The target was a DUF2325 domain-containing protein from Desulfurella.

Target sequence: MCVLVVGGMDRLEDDYIKVANKMGIKLKVFTKRVTDFSSKIGEVDALIVFTNKVSHPAKNQVAKFSKKTNKPVFLCHSCGICSLKNALKELKDSIEPKR

Starting nanobody, numbered sequentially along the chain: QVQLVESGGGSVQAGGSLRLSCVASGDILRIYTVGWFRQAPGKEREGVAALRTRSGKTYYADSVKGRFTVSLDNAKNTVYLQMNSLKPEDTALYYCAARGIILDYDDLNDDYDYWGQGTQVTVSA

Predicted structure:
Amino acid sequence: MCVLVVGGMDRLEDDYIKVANKMGIKLKVFTKRVTDFSSKIGEVDALIVFTNKVSHPAKNQVAKFSKKTNKPVFLCHSCGICSLKNALKELKDSIEPKR
Amino acid sequence: QVQLVESGGGSVQAGGSLRLSCVASGDILRIYTVGWFRQAPGKEREGVAALRTRSGKTYYADSVKGRFTVSLDNAKNTVYLQMNSLKPEDTALYYCAARGIILDYDDLNDDYDYWGQGTQVTVSA
């Protein structure tokens, strides 16, 4: 399972990836500008957006994408490690049926 | 496009029960959150209950906790609102709403993409 993360804190990027790897999830993290958004979204199963730390254009791109796809989009208003863990758990429940 | 059609409204006496239904059709695989809202005449629309379609998590307004229950029947693409112990202040036009995003906060905020036309609930003393 691969998840695109848009926004968040630069200093937490490695911690985001480490936490996700422990859950069996590959992250692609963009804490700054997101270029080639359409291509990057095509490569992932789900999106997380940290709305407290994201550019307005990137938030709008995610909103448009969510209306065109069945891929789940999770919007978080805080960008700590606990917030990421909770978002990843919700996304797993939305994509992967129970074992 | 998603279409939502509510039914089950009507008139009851205080203490009575009603069950509202919301049938979804169209691109329903895009729907991750469903909410029930209500608007009484001269008042602002308020969130009543919400359900996250995949996790099954539910949220309720304080004014309806313990009296109302939201549930989902995936086989029928239908969300229900069971309303028990109804009070005159529950009188309102009730709306079903849906959206394709998941939020980490209050699902009772009315920022939803798709809305039904509403069904009237009237509770007499």

All structures and binding outcomes here are predictions from modeled interfaces, not measurements.

## Candidate 1: position 52

Mutating the binder's arginine 52 to leucine, in CDR2, left predicted affinity essentially unchanged. Leucine could not keep arginine's salt bridge to target Glu90, and binder Lys57 lost its bridge there too. These charge pairs apparently contributed little overall in this pose. The starting design remained the current lead.

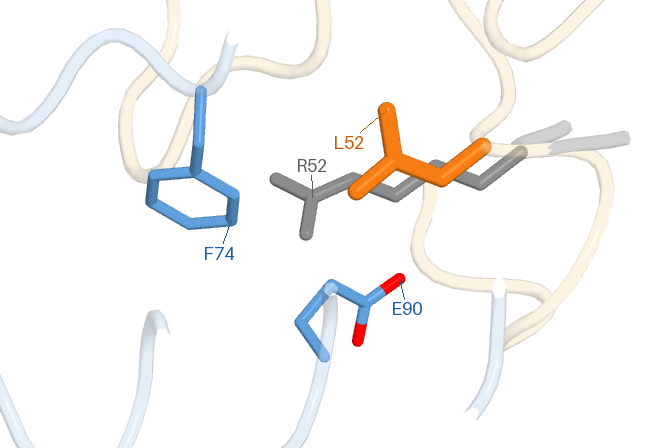
Arginine 52 to leucine near target Phe74 and Glu90, with the old side chain gray, the new one orange and target residues blue. In every panel, a dashed line is a polar contact in that particular model; the text follows the consensus of the predictions, so the two can differ.

## Candidate 2: position 107

Aspartate 107 to lysine, in CDR3, increased predicted affinity and was carried forward. Neither residue touched the target consistently, but binder Tyr105 gained packing against target Leu75 and Cys76, while binder Asp104 loosened its hold on target His77. The charge reversal may have acted indirectly, by adjusting the loop.

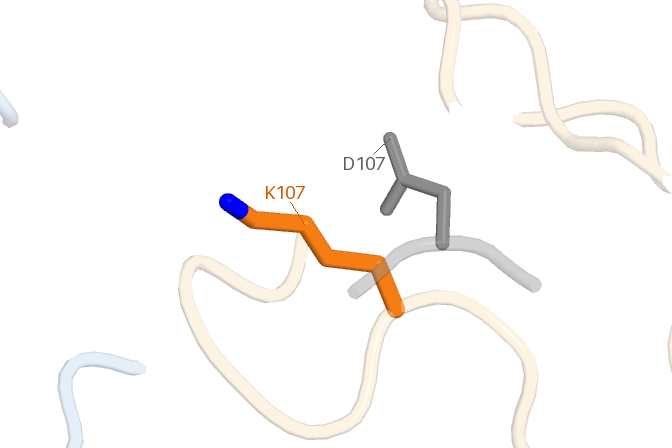
Aspartate 107 to lysine, with no target residue close enough to draw.

## Candidate 3: positions 55 and 102

Serine 55 to proline in CDR2, with isoleucine 102 to leucine in CDR3, decreased predicted affinity. Lacking a hydroxyl, proline lost serine's hydrogen bond to target Glu90. Leu102 kept the backbone hydrogen bonds to target Val73 and Leu75 but no longer rested against Glu90. Either mutation could have been responsible, and neither was kept.

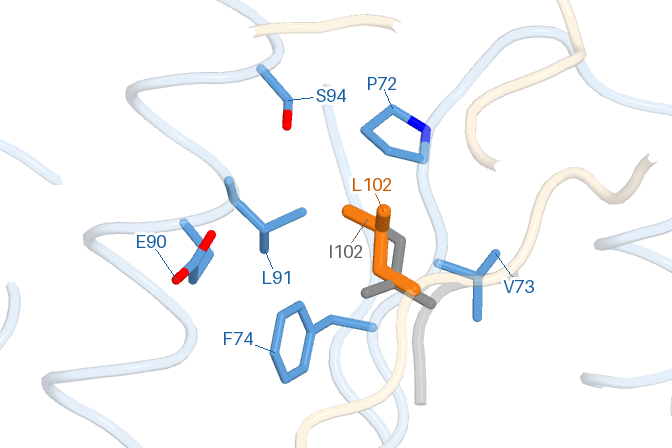
Isoleucine 102 to leucine near target Val73, Phe74 and Glu90.

## Candidate 4: positions 27 and 54

With aspartate 27 to alanine in CDR1 and arginine 54 to lysine in CDR2, predicted affinity decreased sharply, and the current lead stood. Position 27 had no lasting target contact, and Lys54 lay against target Ser94 as arginine had. Binder Ser55 lost its hydrogen bond to target Glu90, and binder Tyr105 left target Leu75, but these changes hardly explained so large a drop.

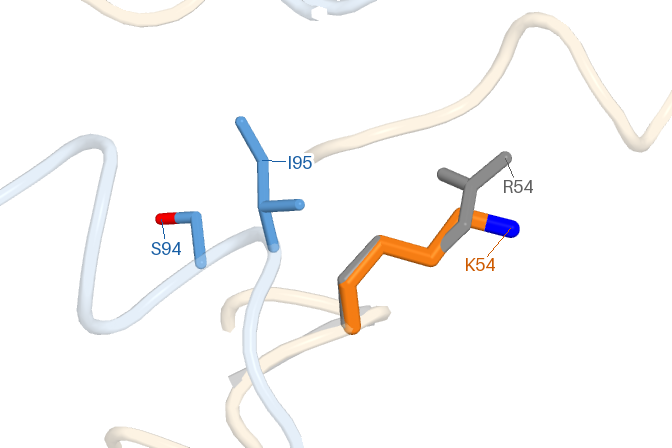
Arginine 54 to lysine near target Ser94 and Ile95, with the old binder overlaid on the new pose.

## Candidate 5: position 105

Tyrosine 105 to phenylalanine, in CDR3, increased predicted affinity, and this candidate became the current lead. Removing the hydroxyl shifted the pose: the ring left target Leu75, Cys76 and His77 for a site between strand residue Phe74 and helix residues Asn86, Ala87 and Glu90. That site probably suited a wholly nonpolar ring.

Binder Arg30 and Arg52 gained hydrogen bonds to target Asn70 and Ser94, respectively, while binder Ser55 lost its bond to target Glu90. The benefit may therefore have reflected the whole rearrangement.

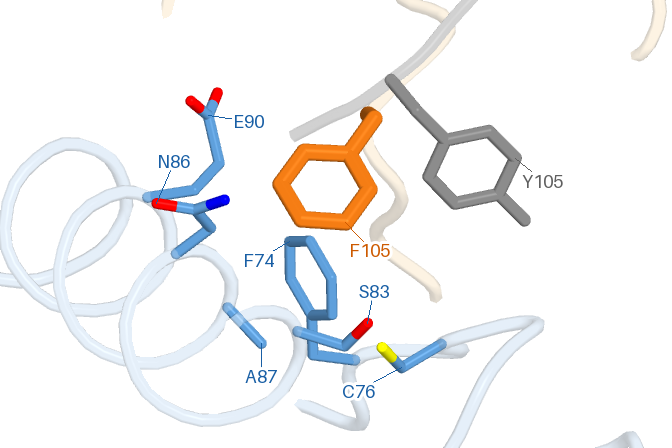
Tyrosine 105 to phenylalanine near target Phe74, Asn86, Ala87 and Glu90, with the old binder overlaid on the new pose.

## Candidate 6: position 33

Threonine 33 to valine, in CDR1, caused a large decrease in predicted affinity and was discarded. Threonine had made no stable target contact, and the mutant could not be placed reliably, so contacts offered no explanation. The hydroxyl may have supported the binder's own loop structure.

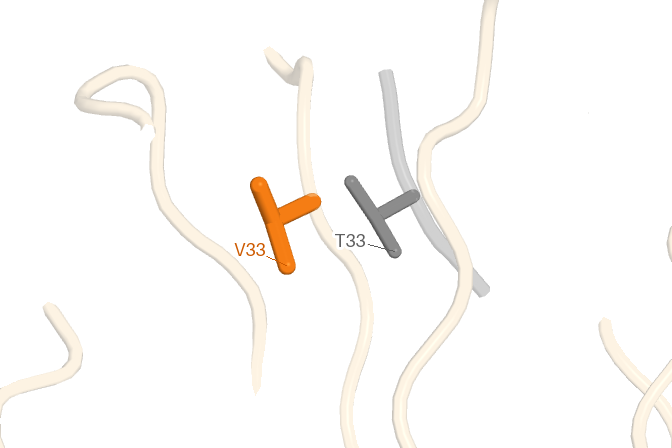
Threonine 33 to valine, with no target residue near enough to show.

## Candidate 7: positions 52, 101 and 104

This candidate combined arginine 52 to leucine in CDR2 with isoleucine 101 to methionine and aspartate 104 to threonine in CDR3. Predicted affinity increased, and all three were retained.

Leu52 exchanged arginine's interactions with target Glu90 and Ser94 for packing against Asp93. Met101 preserved a backbone hydrogen bond to target Val73 and lay along Asn70, Lys71 and Pro72, whereas isoleucine had reached Ser66 instead of Pro72. Position 104 only grazed the target either way. Flexible methionine may have followed the target loop better, but no mutation could be credited alone.

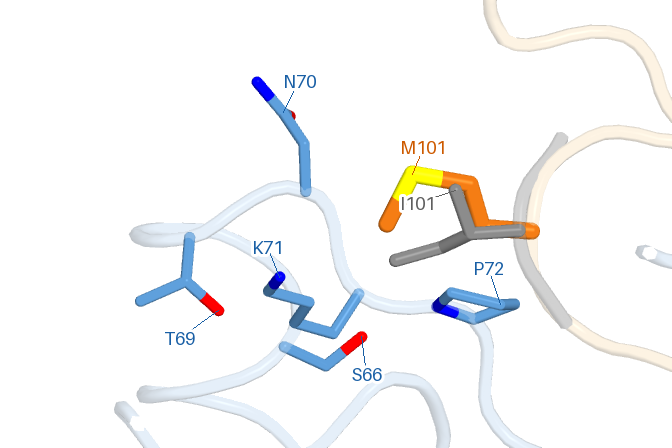
Isoleucine 101 to methionine near target Ser66, Asn70, Lys71 and Pro72.

## Candidate 8: positions 29 and 110

Leucine 29 to serine in CDR1 and aspartate 110 to leucine in CDR3 together increased predicted affinity, and both entered the current lead. Neither position engaged the target steadily before or after. Binder Ile102 lost its packing against target Val73, which did not explain the gain.

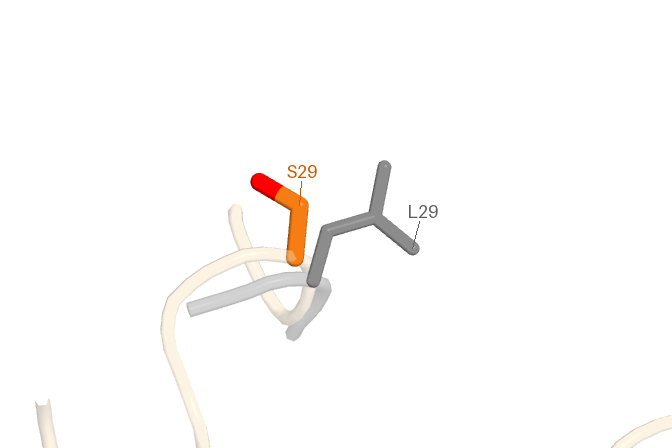
Leucine 29 to serine, with no target residue within drawing range.

## Candidate 9: position 102

Tested alone, isoleucine 102 to leucine decreased predicted affinity, so isoleucine stayed. The side chain's contact moved along the target strand from Leu75 to Val73. Isoleucine branches at its beta carbon and favors an extended backbone, which may have suited a segment paired with a strand.

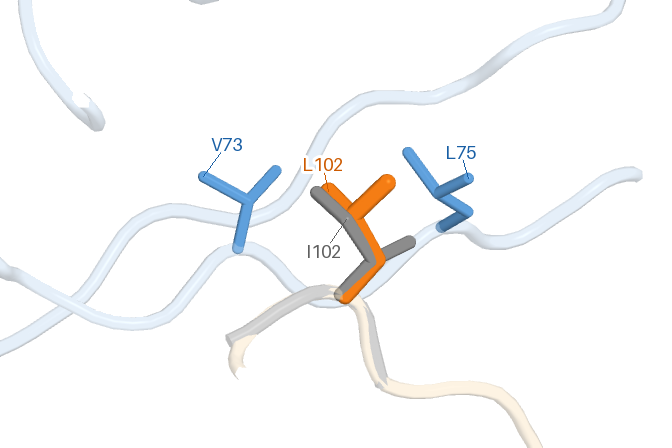
Isoleucine 102 to leucine beside target Val73 and Leu75.

## Candidate 10: positions 101, 105 and 107

Methionine 101 to isoleucine, phenylalanine 105 to tyrosine and lysine 107 to tyrosine jointly decreased predicted affinity and were dropped. In the current lead, Lys107 had come to form a salt bridge with target Glu90. Tyr107 substituted a hydrogen bond, and binder Lys57 also lost its bridge there. Ile101 traded target Lys71 for Ser66. Tyr105 added hydrogen bonds to the target backbone at Ser83 and Ala87, apparently without offsetting the losses.

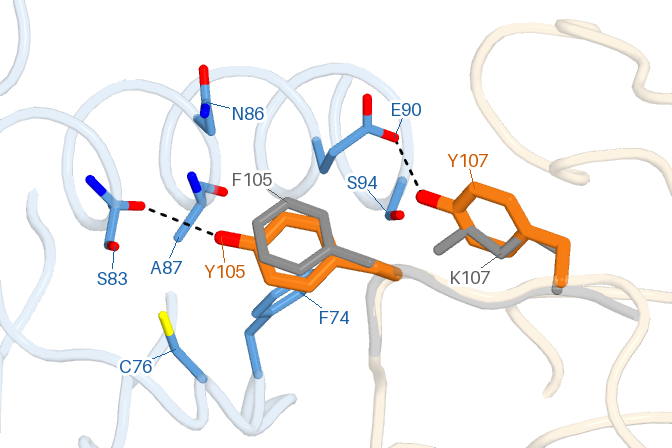
Phenylalanine 105 to tyrosine and lysine 107 to tyrosine near target Phe74, Ser83, Ala87 and Glu90.

## Candidate 11: positions 54, 55 and 105

After mutation of arginine 54 to glutamine, serine 55 to alanine and phenylalanine 105 to isoleucine, predicted affinity decreased steeply. Gln54 maintained contact with target Ser94 and Ile95, but Ala55 lost the hydrogen bond to target Asp93's backbone. The smaller Ile105 no longer reached target Asn86 or Ala87. A looser grip on the helix was a plausible cause, and the set was rejected.

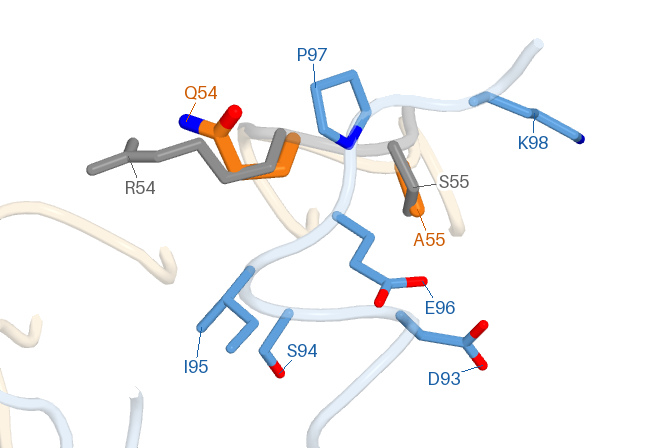
Arginine 54 to glutamine and serine 55 to alanine near target Asp93, Ser94 and Ile95.

## Candidate 12: positions 101 and 105

Pairing methionine 101 to tryptophan with phenylalanine 105 to tyrosine greatly decreased predicted affinity, and neither was kept. Trp101 met target Ser66 and Lys67 in place of Lys71 and Pro72, perhaps because its bulky ring could not follow the loop. Tyr105 bonded to target Ala87's backbone, but binder Lys57 again lost its salt bridge to target Glu90.

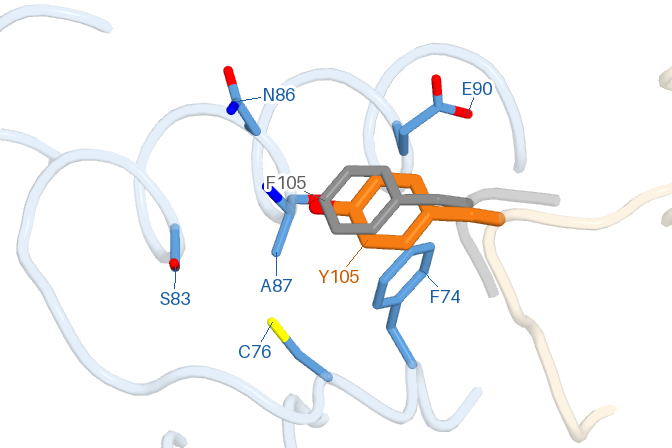
Phenylalanine 105 to tyrosine near target Phe74, Asn86, Ala87 and Glu90.

## Candidate 13: positions 101, 103 and 107

Methionine 101 to histidine, leucine 103 to serine and lysine 107 to tyrosine, all in CDR3, brought a large decrease in predicted affinity and were abandoned. No reliable pose emerged, leaving the new contacts unknown. Leu103 had covered target Pro72 and Phe74 while its backbone paired with Val73 and Leu75. Small, polar serine may have undermined that anchor, although its effect was not isolated.

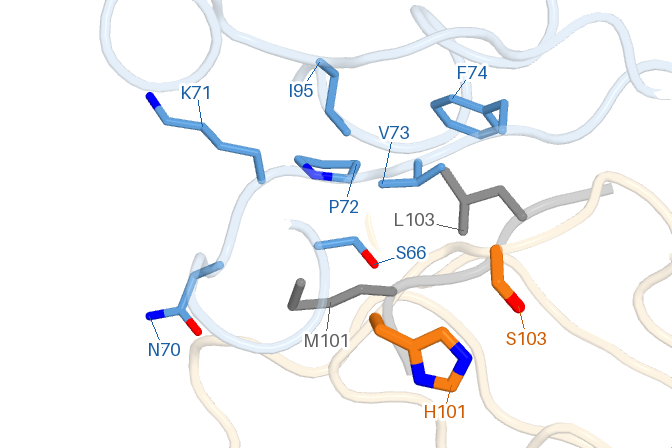
Leucine 103 to serine and methionine 101 to histidine, with target Asn70, Pro72, Val73 and Phe74.

## Candidate 14: positions 101, 104 and 105

Methionine 101 to asparagine was combined with threonine 104 to aspartate and phenylalanine 105 to tyrosine. Predicted affinity decreased, leaving the current lead in place. Asn101 gained hydrogen bonds to the target backbone at Ser66 and Lys71, as Tyr105 did at Ser83 and Ala87, while Asp104 remained peripheral. However, binder Lys57 and Tyr59 lost their polar links to target Glu90. Burying polar groups also strips away water, a cost the new bonds may not have repaid.

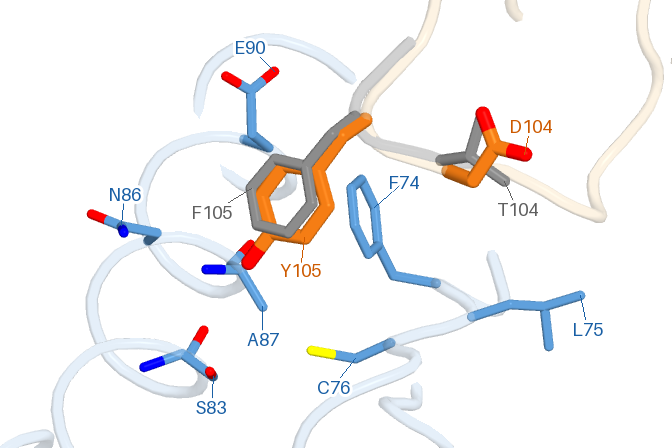
Phenylalanine 105 to tyrosine and threonine 104 to aspartate near target Phe74, Leu75, Ser83 and Ala87.

## Candidate 15: positions 52, 102 and 103

With leucine 52 to methionine, isoleucine 102 to leucine and leucine 103 to tryptophan, predicted affinity decreased sharply, and none was retained. Trp103 additionally reached target Leu91 and Ser94, and Leu102 added target Val73. Yet binder Met52 and Lys57 lost packing against target Asp93, as binder Lys107 did against target Glu90. The larger ring may have disturbed the fit along the helix, though the other mutations could have contributed.

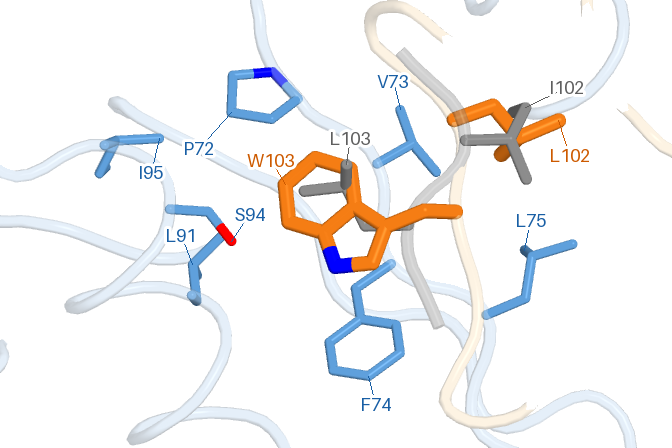
Leucine 103 to tryptophan and isoleucine 102 to leucine near target Pro72, Phe74, Leu75 and Leu91.

## Candidate 16: position 105

Phenylalanine 105 to lysine decreased predicted affinity and was not adopted. Lysine only brushed target Phe74 and Glu90 and formed no salt bridge, while binder Lys57 lost its own bridge to that glutamate. Despite the nearby negative charge, this site appeared to prefer a hydrophobic ring.

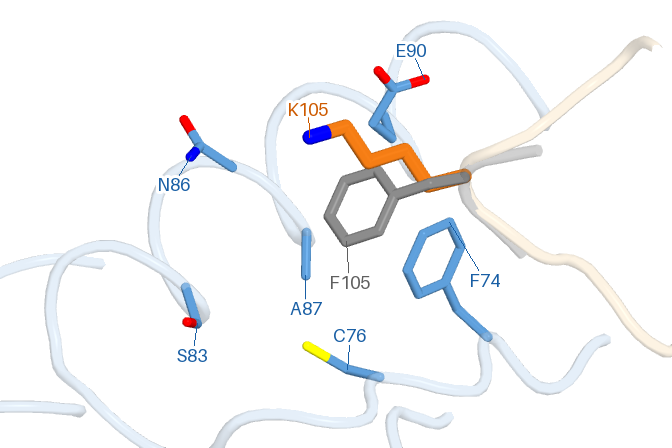
Phenylalanine 105 to lysine near target Phe74, Ala87 and Glu90.

## The final design and the target's preferences

Candidate 8 was the best overall, with predicted affinity far above that of the starting design. It carried the new residues Ser29, Leu52, Met101, Thr104, Phe105, Lys107 and Leu110.

Final sequence: QVQLVESGGGSVQAGGSLRLSCVASGDISRIYTVGWFRQAPGKEREGVAALLTRSGKTYYADSVKGRFTVSLDNAKNTVYLQMNSLKPEDTALYYCAARGMILTFDKLNLDYDYWGQGTQVTVSA

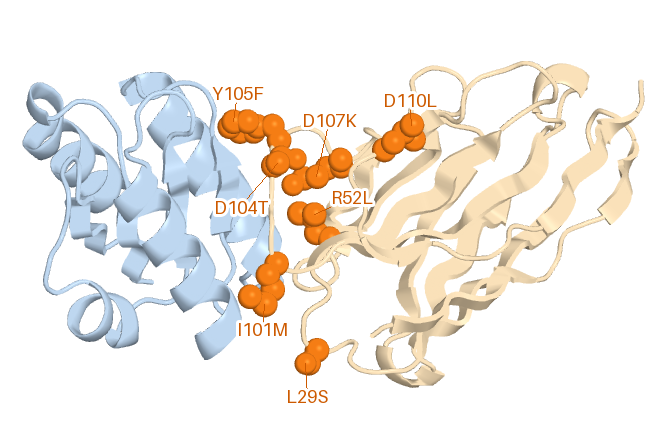
The final complex, with the target pale blue, the binder pale orange and side chains that differ from the start as orange spheres.

The predictions favored a CDR3 whose backbone paired with the target strand at Val73 and Leu75, supported by hydrophobic side chains of suitable shape. Single mutations supported beta-branched Ile102 and the nonpolar ring of Phe105, seated between target Phe74 and the helix. Evidence for flexible Met101 and medium-sized Leu103 came only from combined mutations.

Around this core, the favored binder met target Glu90 and Asp93 with positive charges and hydroxyls, supplied by Lys57, Lys107, Ser55 and Tyr59. The predictions argued against leucine at binder position 102, tyrosine or lysine at 105, and valine at 33, even though Thr33 lay outside the contact surface. Less directly, they disfavored bulky or polar replacements at 101 and 103, and extra hydrogen bonds gained at the expense of salt bridges to target Glu90.